Q: The target is a NIF system FeS cluster assembly NifU N-terminal domain-containing protein: MHDETSARTFAEHSQNFQEMVSRVERYGVLEKPDGYGKRVGDCGDTVELFLSVRGGQLQLVTFKVEGCTNTVACANTVSYLMEGRILSDAWQLTPENVIDFLETLGTDHHHCAELAVGAFYNALADYNRRQLEPWKKPYPQR

The starting binder is a nanobody, numbered sequentially along its chain: QVQLVESGGGLVQAEGSLRLSCLVSGDIGLFVLGGWYRQAPGKQREFVARINDVGNTDYADSVRGRFTISKDNSKKTLYLQMGSLQPEDTAVYYCRLISSRSYWGQGTQVTVSS

A: All structures and binding effects here are predictions, not laboratory measurements.

Q: What does L30E in CDR1 do?

A: The predicted effect is strongly negative. The binder's Leu30 rests against the target's Arg85, Asp89 and Gln92, whereas glutamate yields no reliable complex. A negative charge may be unwelcome so near Asp89.

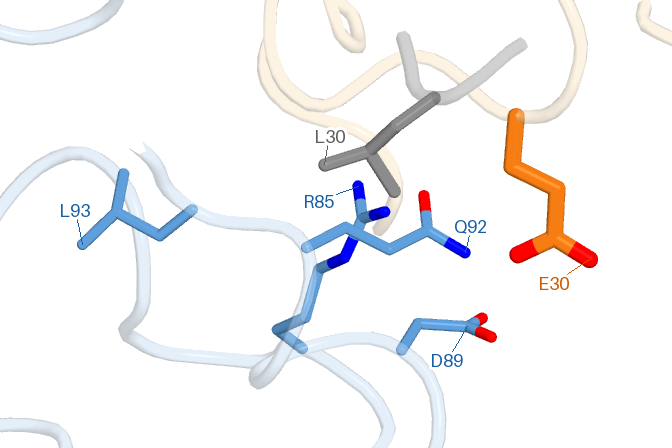
L30E is shown beside target Arg85, Asp89, Gln92 and Leu93, with the old side chain gray, the new one orange and target residues blue. Only one of the repeated predictions is pictured each time, with dashes for its possible hydrogen bonds; the discussion ignores those that don't recur across predictions.

Q: What about R50L in CDR2?

A: It is a far poorer predicted binder than the start. The binder's Arg50 hydrogen-bonds to target Asn16 and Tyr80, touches Phe101 and forms a salt bridge with Glu19. Leucine cannot supply those polar interactions, which probably explains why its placement is uncertain.

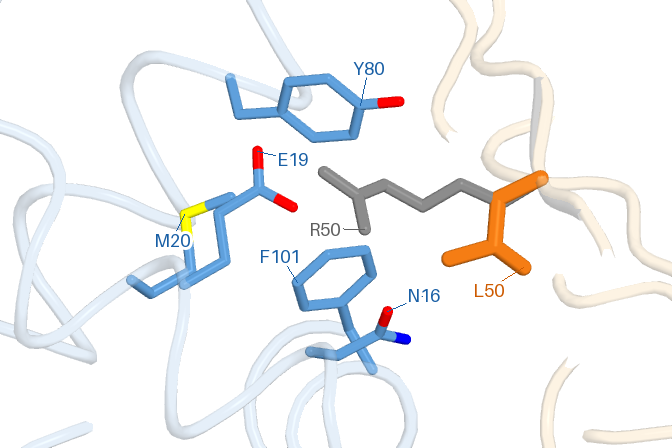
R50L is overlaid on the earlier pose near target Asn16, Glu19, Tyr80 and Phe101.

Q: And L30D?

A: It comes out far behind the start in the prediction, with no dependable pose. Like glutamate, aspartate swaps leucine's nonpolar surface for a charge, suggesting that this site prefers a hydrophobic side chain.

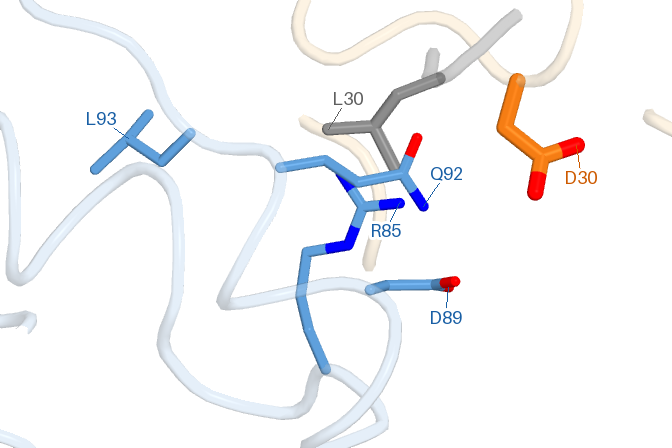
L30D is overlaid on the earlier pose near target Arg85, Asp89 and Gln92.

Q: How does S99N in CDR3 fare?

A: It is computed to be very unfavorable, so the start remains the best design so far. The binder's Ser99 makes a backbone hydrogen bond to target Asn97, while the mutant has no clear binding mode. Asparagine has the same backbone, so that contact does not explain the loss.

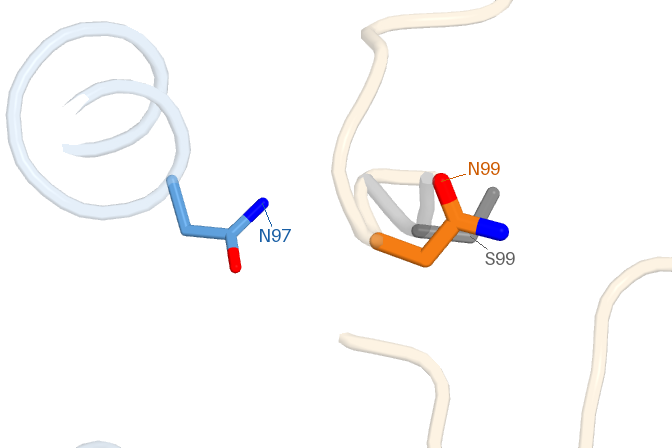
S99N is overlaid on the earlier pose beside target Asn97.

Q: What happens with N52L in CDR2?

A: The predicted effect is positive, and N52L is kept. The binder gives up Asn52's hydrogen bond to the backbone of target Tyr80, but Leu52 still lies against that residue, whose ring may suit a nonpolar neighbor. Among other shifts, binder Asn56 loses its bond to the same tyrosine, and binder Ser102 reaches target Asp100.

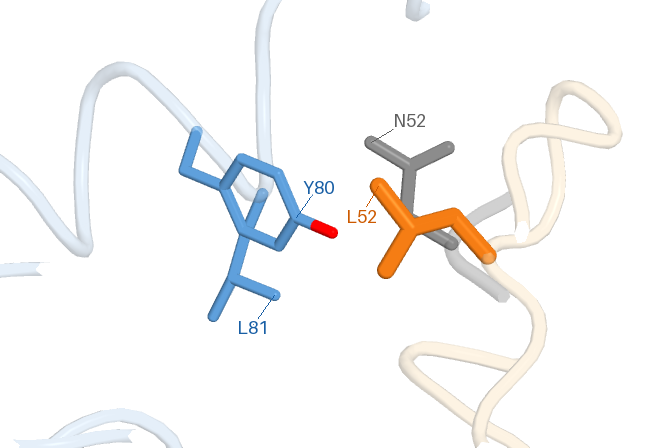
N52L is shown with target Tyr80 and Leu81.

Q: What if L33I, S99N and S102T are added?

A: That design falls far behind the best design so far in the prediction. Binder Leu33, Ser99 and Ser102 contact target Phe101, Asn97 and Asp100 respectively, but no trustworthy complex emerges after the change. S99N is a plausible cause, given its effect alone, though the others may contribute.

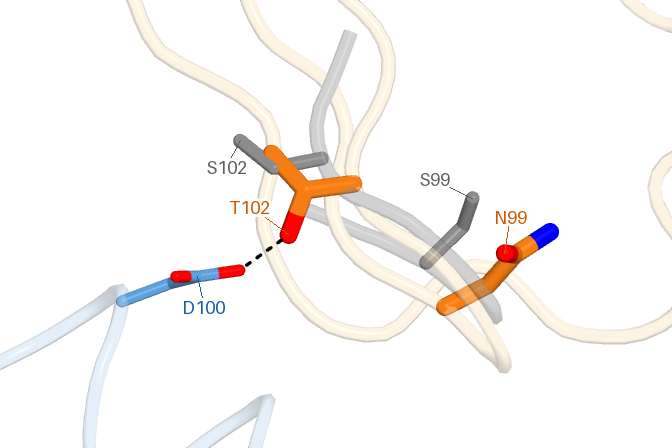
S102T and S99N are shown with target Asp100.

Q: What does F31M in CDR1 do?

A: It is computed to be strongly unfavorable. Both phenylalanine and methionine make a backbone hydrogen bond to target Arg85, so the contacts leave the drop unexplained.

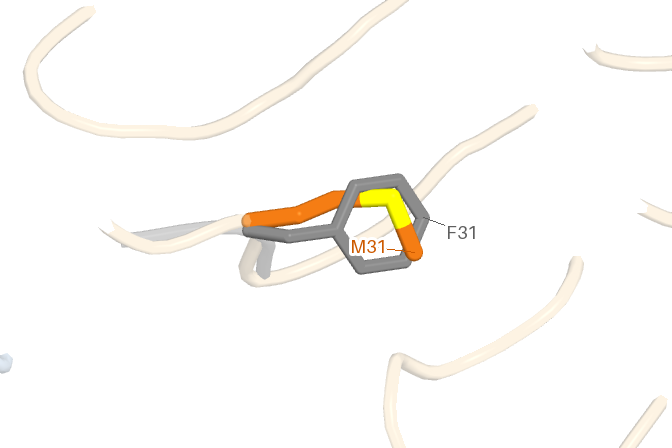
F31M is shown with no target residue close enough to draw.

Q: How about F31Y, R50H and D53E together?

A: They give a poorer predicted binder, in a different pose. Binder Tyr31 and Glu53 leave target Arg85 for Arg39, the former grazing it and the latter forming a salt bridge. Binder His50 meets target Trp91 in place of the arginine's polar network. Losing that network may drive the move, but the mutations are not separated.

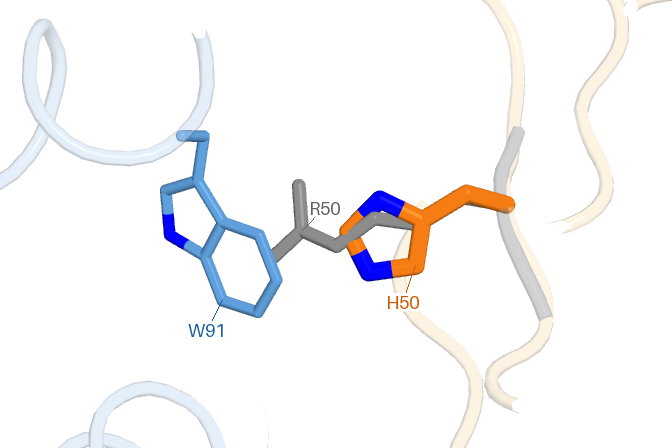
R50H is shown near target Trp91, with the old binder overlaid on the new pose.

Q: And L33V in CDR1?

A: It comes out ahead in the prediction and joins N52L in the best design so far. Valine touches target Phe101 just as leucine does. The smaller side chain may fit more comfortably, though the contacts reveal no difference.

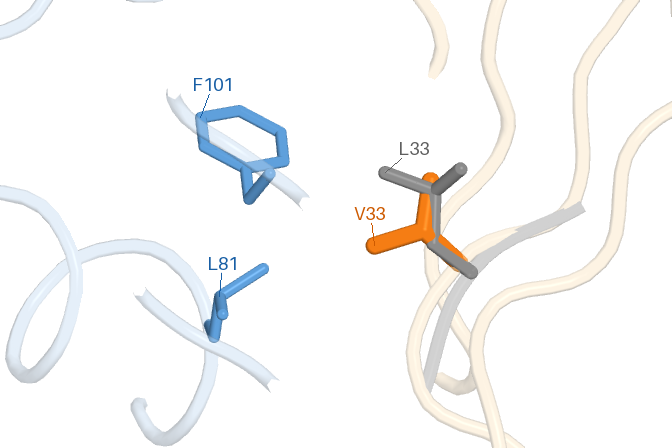
L33V is shown with target Leu81 and Phe101.

Q: What comes of L30F, V32L and V54T?

A: The predicted effect is neutral, and they are not kept. Binder Phe30 adds target Arg85 to that position's contacts, Leu32 trades target Leu81 for Leu93 and Asn97, and Thr54 stays against target Gly84. Binder Ile98 loses target Asn97, so gains and losses may cancel.

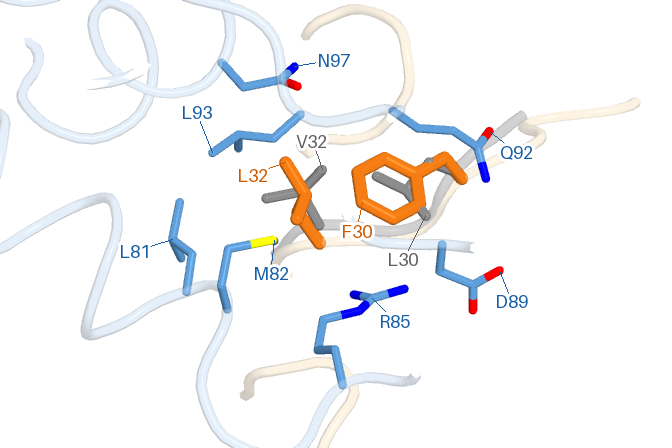
L30F and V32L are shown with target Leu81, Arg85, Asp89, Gln92, Leu93 and Asn97.

Q: What about V33T, R50I and S99D?

A: The combination is computed to be highly unfavorable, with no credible pose. The original residues engage target Phe101, the Asn16, Glu19 and Tyr80 cluster, and Asn97. Replacing binder Arg50 with a hydrophobic residue echoes R50L, but any of the three could contribute.

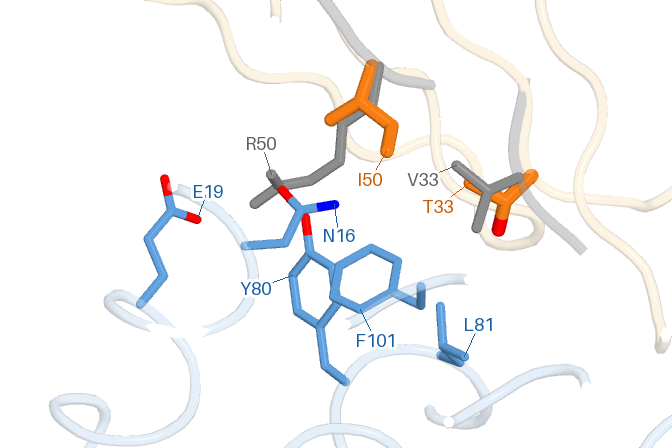
R50I and V33T are overlaid on the earlier pose near target Asn16, Glu19, Tyr80, Leu81 and Phe101.

Q: How do L30F, F31L and D58T fare?

A: They make a better predicted binder, and all three are carried forward. Binder Phe30 keeps target Asp89 and Gln92 while reaching Met82, Arg85 and Leu93. Binder Leu31 retains the backbone bond to target Arg85, though Val33 loses touch with target Phe101. D58T removes a negative charge near target Glu19 and adds a hydrogen bond to Tyr80. Broader packing and less repulsion may both help, but no mutation can be credited alone.

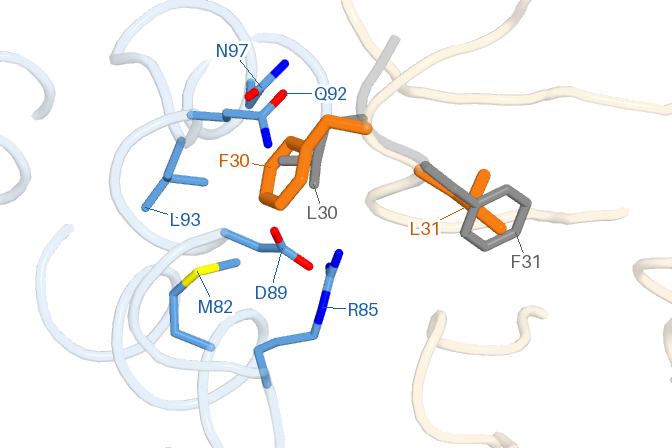
L30F and F31L are shown with target Met82, Arg85, Asp89, Gln92 and Leu93.

Q: What does S99M do?

A: It comes out level in the prediction, so serine stays. Methionine preserves the backbone bond to target Asn97. Since this larger residue is tolerated, bulk alone is unlikely to explain S99N.

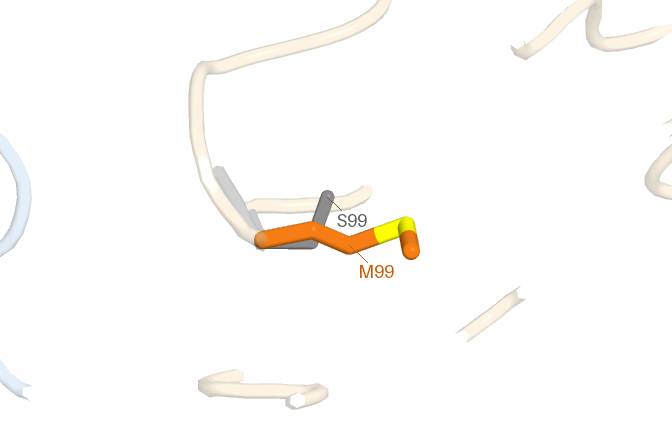
S99M is shown with no target residue near enough to draw.

Q: And F30W, D53E and I98P?

A: The predicted effect is strongly negative. Binder Trp30 loses target Asp89, and Glu53 touches target Arg85 without the salt bridge. Where binder Ile98 lies across target Asn97, Asp100 and Phe101, proline only brushes Asp100. Binder Ser99 and Ser102 also lose their contacts, so proline may distort CDR3, although its effect is not isolated.

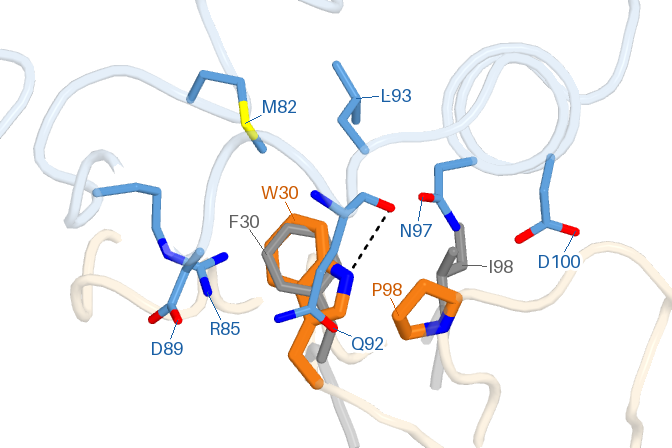
F30W and I98P are shown with target Met82, Arg85, Gln92, Leu93, Asn97 and Asp100.

Q: What about V32L alone?

A: It is computed to be about neutral, and valine stays. Leucine keeps target Asn97 but loses Leu81. Binder Val33 regains target Phe101, while binder Phe30 and Ile98 shed some packing, which suggests an even trade.

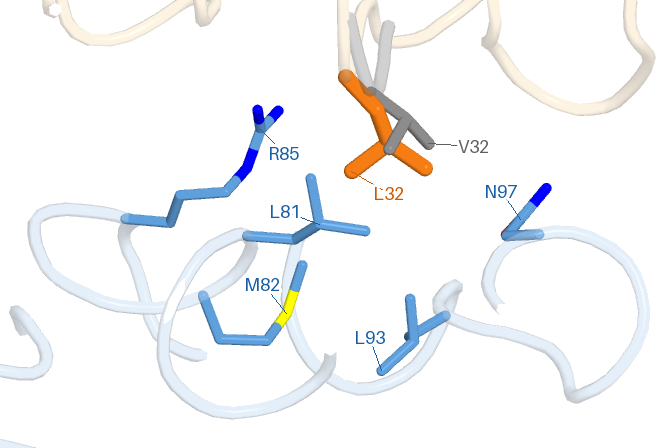
V32L is shown with target Leu81, Met82, Leu93 and Asn97.

Q: Which design is best overall?

A: The one carrying L30F, F31L, L33V, N52L and D58T is a far better predicted binder than the start, with a confidently modelled interface: QVQLVESGGGLVQAEGSLRLSCLVSGDIGFLVVGGWYRQAPGKQREFVARILDVGNTTYADSVRGRFTISKDNSKKTLYLQMGSLQPEDTAVYYCRLISSRSYWGQGTQVTVSS

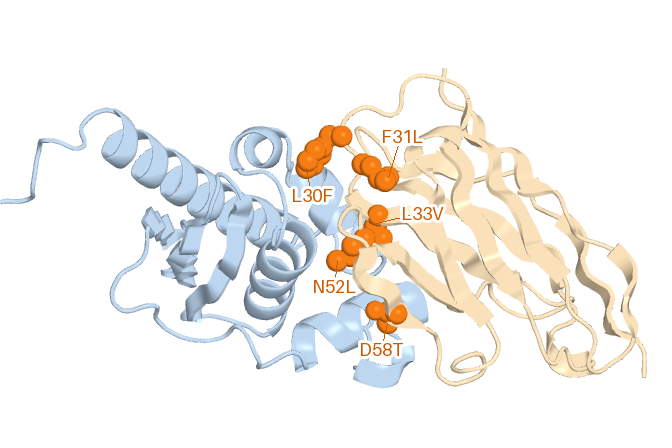
The whole complex shows the target in pale blue and the binder in pale orange, with side chains that differ from the start as orange spheres.

Q: What does this target want from a binder?

A: The predictions favor hydrophobic packing supported by well-matched charges. On the binder, that means phenylalanine at 30 for the target patch around Met82 and Leu93, compact nonpolar residues at 32 and 33, leucine at 52 against target Tyr80, and isoleucine at 98 against target Phe101.

They also favor pairing binder Arg50 with target Glu19, Asp53 with target Arg85, and the unvaried Tyr37 and Arg96 with target Glu103, plus a neutral hydrogen-bonding residue at binder position 58. Binder positions 31 and 99 bond through their backbones, yet their side chains matter: the best design has leucine and serine there.

The predictions argue against acidic residues at 30, replacing Arg50, methionine at 31 and asparagine at 99. Glutamate at 53 and proline at 98 are suspect too, although each appears only alongside other mutations.